The starting design is a 76-residue minibinder that rests its first and second helices, along with nearby loops, against a mostly helical face of its target, a Caudovirales tail fibre assembly protein from bacteria.

Target sequence, possibly a single domain of the protein: MVISTLIDYVRTAEDDIAEAEAKKAELRLMADSKIAPLHDAVSLGIATDEETASYDNWRKFRVLLNRVDTAIAPDIN

Starting binder sequence: QKKKKKKSFSSSDDGLVAALLVARNWVKNEKHPSKTLIRFVISLLKAFKEEFGDDEDFVELLEEMIDELEELLKKQ

Co-folded model of the target and the binder:
Amino acid sequence: MVISTLIDYVRTAEDDIAEAEAKKAELRLMADSKIAPLHDAVSLGIATDEETASYDNWRKFRVLLNRVDTAIAPDIN
Amino acid sequence: QKKKKKKSFSSSDDGLVAALLVARNWVKNEKHPSKTLIRFVISLLKAFKEEFGDDEDFVELLEEMIDELEELLKKQ
């Protein structure tokens, strides 16, 4: 079996990007979980002003998250 | 206390701040965080700073987290 220390030495930029993509996906899942009940309240027309603002802010969070590139400054060689 | 409704999004700030703190803690709690992950989180924080620039308290928090992570990036 390959030694874990050796595996650490051979990480590639692709492995690092995949890790960052997984973390980005975690944040997206958080945003989705916050948005789902707020979406229900807004779409049913029963959202409070605070729920409407929270809905807009979490959707903005998701938009900004999706715009951030996981490969924006690779130090690859 | 509850009268901060005139601020830009006081009711949702705690949740968004918590999500950004989770991301910062990934870097802080990792023994060997990749430069890619650090740069991703910094870029995310900067995007929020630009978009929510009217909220002074939020910007101050974001700047603190950005500075912290930029120092970690330099050490790599």

Binder residues L16, A19, L20, F40, L44 and F48 cover a hydrophobic surface that includes the target's W58, F61, L64, L65 and V68. Binder W26 lies against target K23, E26 and L27, while binder E51 forms a salt bridge with target K60. All structures here are computed, and every effect on binding is a judgment drawn from a model's assessment of the interface, not a measurement.

What does W26->N, in the binder's first helix, do?

Prediction: It is expected to weaken binding, so W26 stays. The tryptophan spans target K23, E26 and L27, whereas asparagine reaches only K23. A small polar amide probably cannot replace the broad ring over these side chains' nonpolar portions, even though binder L37 gains contact with target E19.

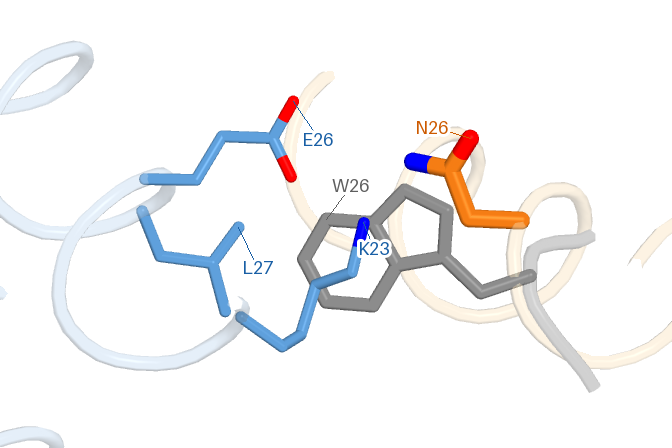
W26->N beside target K23, E26 and L27, with the old side chain in gray, the new one in orange and target residues in blue. Throughout, dashed lines are the polar contacts of just the one model drawn; the text goes by what most predictions agree on, which may be fewer bonds.

How does the binder fare with S34->Y in a loop and E51->I in the second helix?

Prediction: The pair is disfavored by the calculation and is dropped. Serine touches only target D16, while tyrosine also reaches E19 and hydrogen-bonds to R11. Isoleucine keeps the contact with target L64 but loses K60 and its salt bridge. That loss may outweigh the gains, although neither substitution is tested alone.

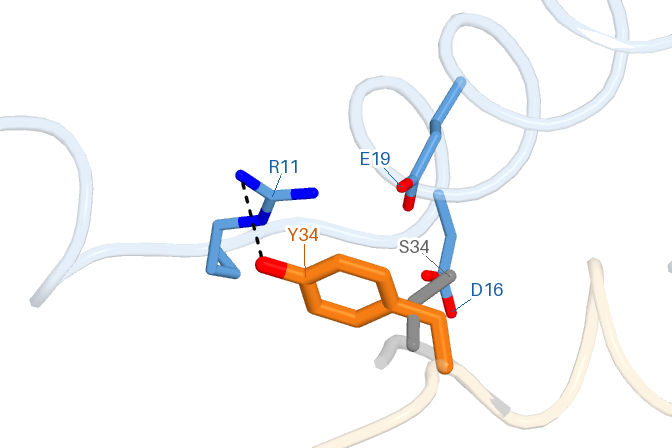
S34->Y with target R11, D16 and E19.

What about K5->H, near the binder's N terminus, together with L44->V in the second helix?

Prediction: Binding is expected to stay about the same, and neither is kept. Histidine gives up a faint contact with target E50. The shorter valine still meets target V68 but no longer reaches L65, suggesting some tolerance for a smaller hydrophobic side chain.

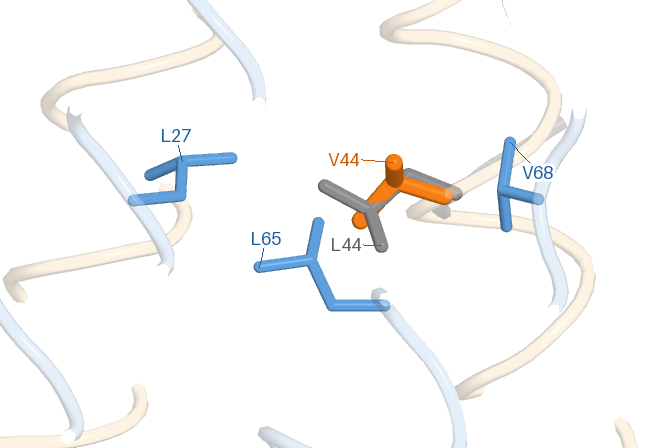
L44->V with target L27, L65 and V68.

Does A47->R, also in the second helix, make a difference?

Prediction: The predicted effect is neutral, so alanine remains. It only grazes target L64 and V68, whereas arginine lies along R67 and V68 and hydrogen-bonds to the R67 backbone. Added contacts do not necessarily make a better interface.

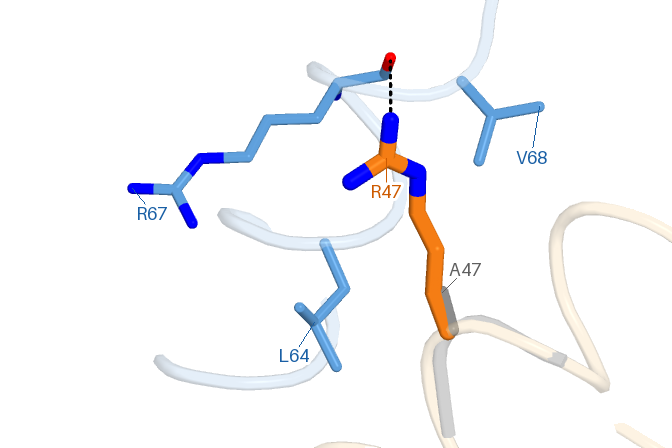
A47->R near target L64, R67 and V68.

What follows from pairing F9->L in the opening loop with V22->L in the first helix?

Prediction: The pair is predicted to be harmless but no improvement, and it is left behind. Binder position 9 loses its contact with target N57. At position 22, where valine has no lasting contact, leucine just brushes target M30.

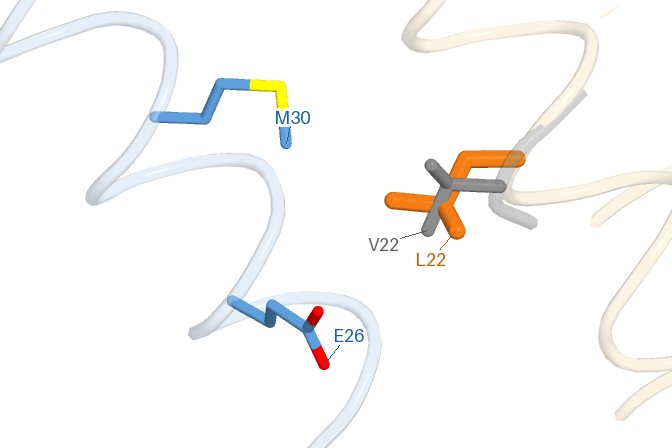
V22->L with target E26 and M30.

How does the complex respond to G15->F in the binder's first helix?

Prediction: This substitution is predicted to destabilize the complex, and glycine is retained. Glycine scarcely meets target W58, while phenylalanine settles against it, so the contacts do not explain the result. Possibly the bulky ring is hard to accommodate where there was no side chain.

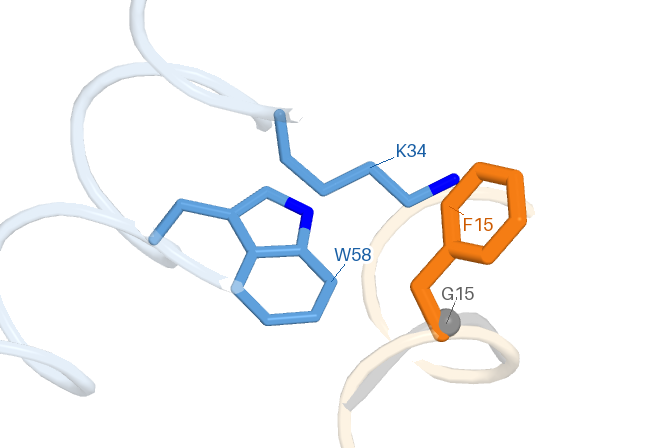
G15->F beside target K34 and W58.

What happens with K35->S, at the start of the second helix?

Prediction: The calculation shows no real preference, and K35 stays. Lysine has only a glancing contact with target D75, which serine loses. Despite their opposite charges, the lysine and aspartate appear to contribute little as a pair.

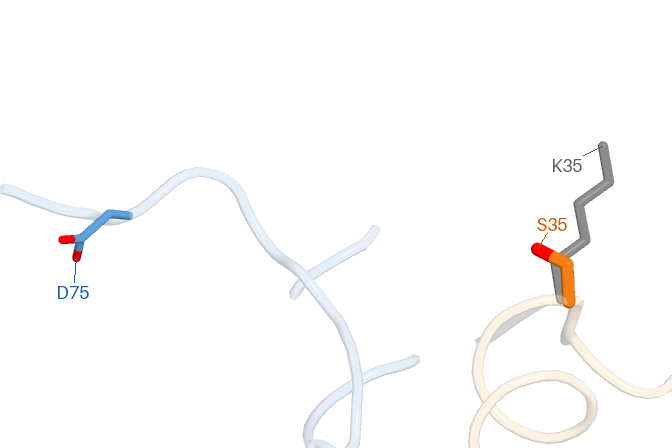
K35->S with target D75.

What if tryptophan enters both the opening loop and the second helix, as F9->W and R39->W?

Prediction: Predicted binding is essentially unchanged, and neither carries forward. Like leucine before it, W9 loses the contact with target N57. Binder R39 skims target I72, A73, P74 and D75, and its replacement rests more fully on A73 and P74. The two changes may cancel, or each may matter little.

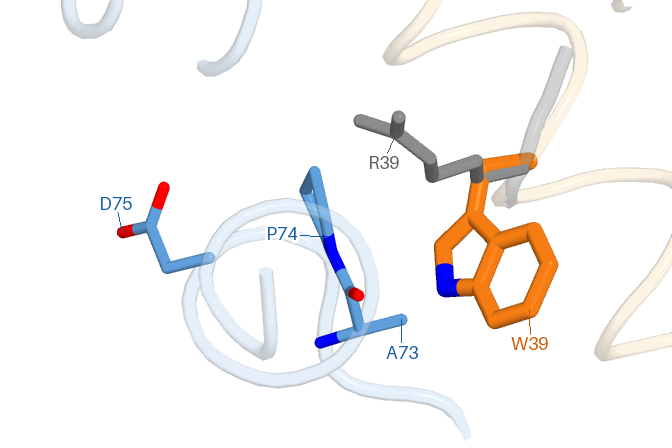
R39->W with target A73, P74 and D75.

Does reversing a charge with K35->E matter?

Prediction: It is predicted to be harmless, with no gain, and is not adopted. Glutamate, like serine, loses the marginal contact with target D75. Positive, neutral and negative side chains fare alike, which suggests that charge is unimportant here.

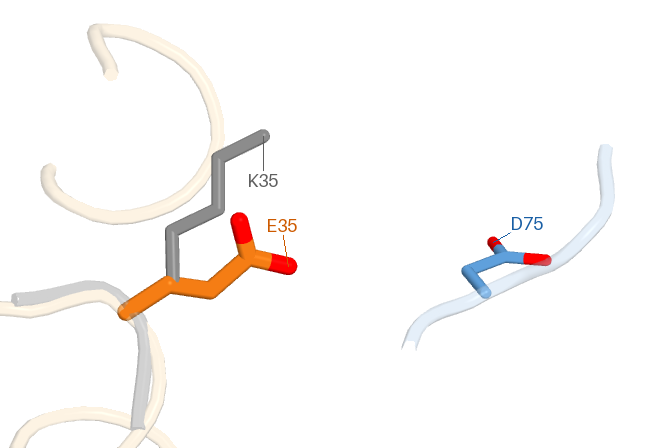
K35->E with target D75.

What comes of F48->V in the second helix?

Prediction: It is predicted to strengthen binding and becomes part of the best design so far. Phenylalanine contacts target F61 and L64, while valine keeps only F61. Meanwhile, binder L44 gains contact with target F61 and binder A19 loses it. The smaller side chain may let the helices settle differently around that aromatic ring while keeping its surroundings hydrophobic.

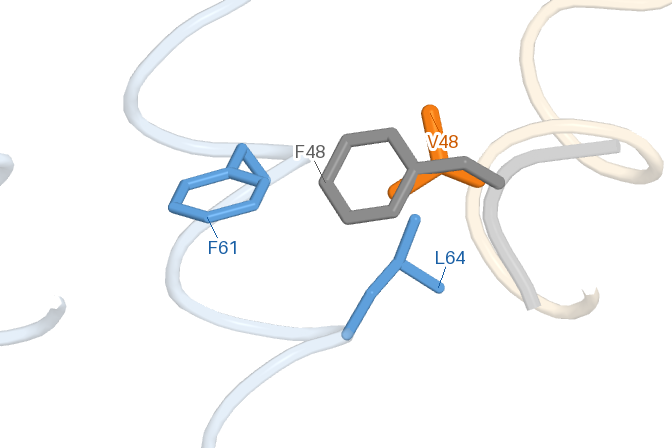
F48->V beside target F61 and L64.

With V48 in place, what do D13->L and V22->Y do in the first helix?

Prediction: Together they are predicted to stabilize the complex, and both join the best design so far. Leucine leans on target N57, which aspartate hardly reached. Tyrosine extends where valine could not, contacting target M30 and hydrogen-bonding to E26. A ring tipped with a hydroxyl plausibly suits this mixed nonpolar and acidic patch, but the trial cannot divide the credit.

Elsewhere, binder S11 gains a hydrogen bond to target E50, and binder S12 meets target A53 and forms a backbone hydrogen bond to N57. Binder W26 loses contact with target E26, as does binder F40 with target L27 and L65.

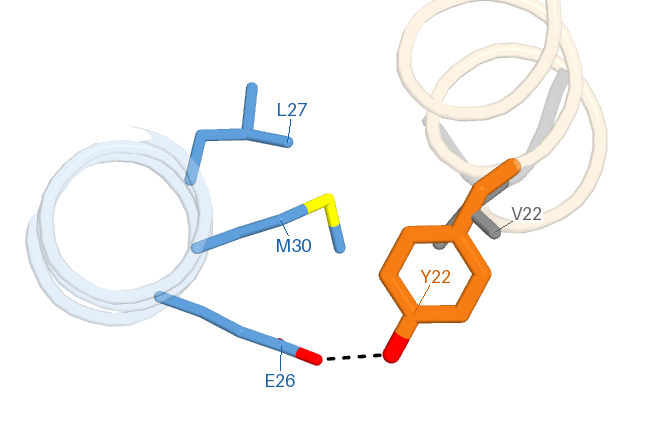
V22->Y with target E26, L27 and M30.

On this design, what is the effect of F9->V in the opening loop plus L16->P in the first helix?

Prediction: The predicted effect is neutral, and neither is kept. Binder position 9 now stays off the target with either side chain. Proline preserves leucine's contacts with target W58 and F61 but loses N57. Binder A19 and L20 pick up target F61, perhaps compensating, while binder L37 loses target A20.

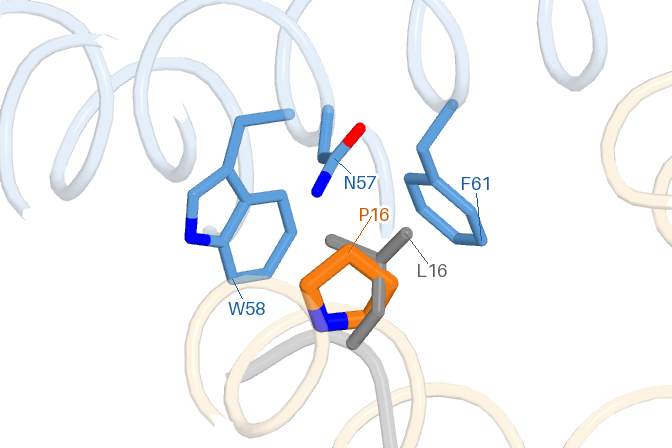
L16->P with target N57, W58 and F61.

How does V27->I, farther along the first helix, compare with the best design so far?

Prediction: Binding is expected to be much the same, so valine stays. Neither side chain engages the target consistently, which may explain the tolerance. Binder F40 regains target L65, and binder L37 parts from target A20.

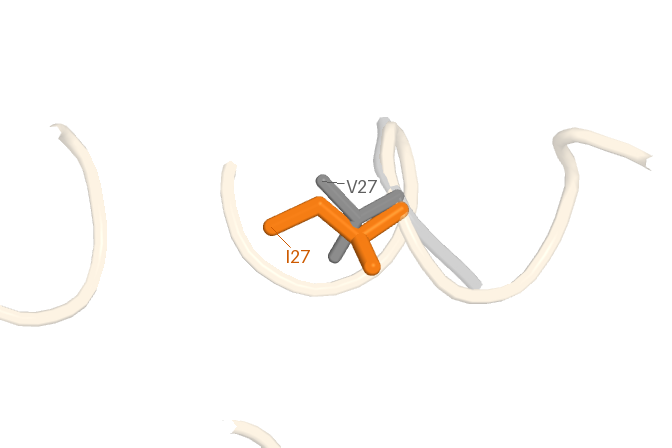
V27->I, with no target residue near enough to show.

What does L16->P do on its own?

Prediction: It is neither favored nor disfavored by the calculation, and L16 remains. Here proline keeps leucine's contacts with target N57, W58 and F61. Binder A19 and L20 again gain target F61, and binder L37 loses target A20. Proline often disrupts helices, but may be tolerated because it sits near the start of this one.

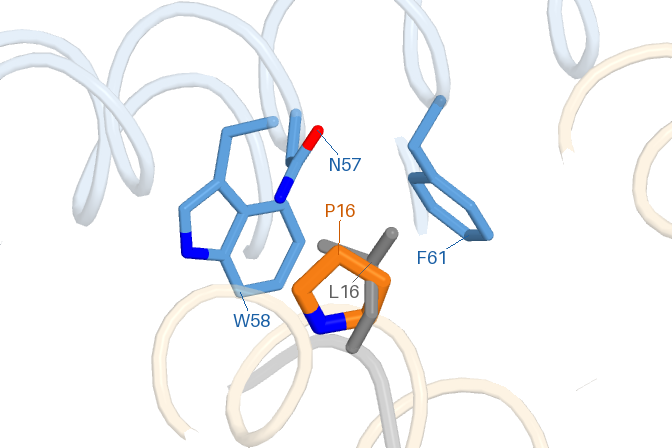
L16->P beside target N57, W58 and F61.

What if L16->P comes with S43->N in the second helix?

Prediction: The combination leaves predicted binding about level and is not carried forward. Proline again holds leucine's contacts, with binder A19 and L20 reaching target F61. Asparagine, like serine, only brushes target V68 and I72, so that polar swap seems to change little.

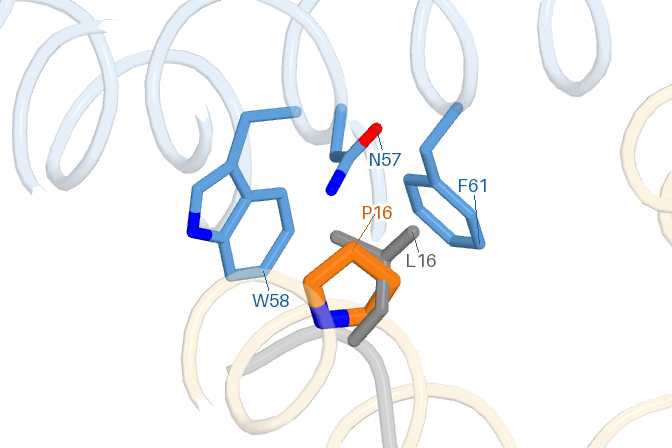
L16->P shown against target N57, W58 and F61.

What does S11->P do in the opening loop?

Prediction: It is predicted to be harmless but brings no benefit, and serine stays. Proline has no hydroxyl to continue serine's hydrogen bond to target E50 and merely grazes that residue. Binder L37 also loses target A20. The hydrogen bond therefore appears dispensable.

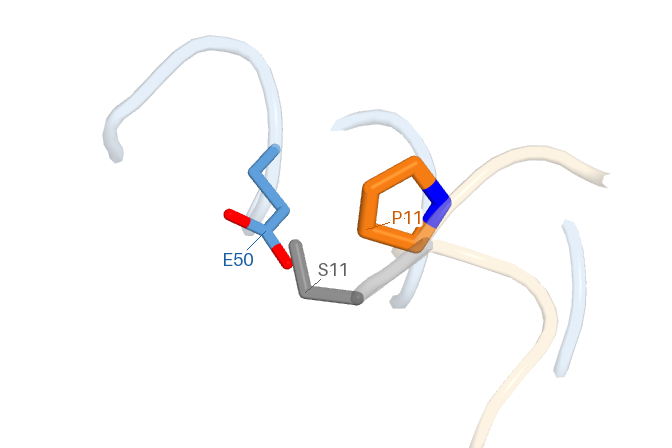
S11->P with target E50.

The best design overall carries D13->L, V22->Y and F48->V. It is predicted to bind far better than the starting design, and its interface is modelled with confidence.

Final binder sequence: QKKKKKKSFSSSLDGLVAALLYARNWVKNEKHPSKTLIRFVISLLKAVKEEFGDDEDFVELLEEMIDELEELLKKQ

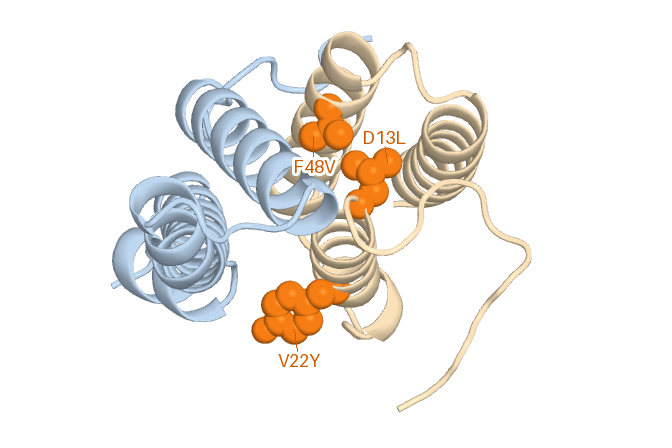
The whole final complex, with the target in pale blue, the binder in pale orange and the side chains that differ from the start as orange spheres.

What does this target want from a binder?

The predictions favor a well-fitted hydrophobic center, with binder L16, A19, L44 and V48 covering target W58, F61 and L65. Valine is preferred to phenylalanine at position 48, and position 16 accepts leucine or proline. Beside this center, they favor a broad aromatic side chain at binder position 26, over target K23 and L27. They also favor, as a pair, leucine at 13 against target N57 and tyrosine at 22 against target E26 and M30.

Other binder residues extend the modelled interface without their individual worth being established: F40 meets target K24, V68 and T70, E51 and F52 meet target K60, and R39 forms a salt bridge with target D75.

The calculations advise against shrinking binder W26 to asparagine, replacing G15 with bulky phenylalanine, or combining S34->Y with E51->I. They are largely indifferent to charge at binder position 35 and to hydrogen bonds from positions 11 and 47. On this surface, predicted binding seems to depend more on how side chains fit than on simply adding contacts.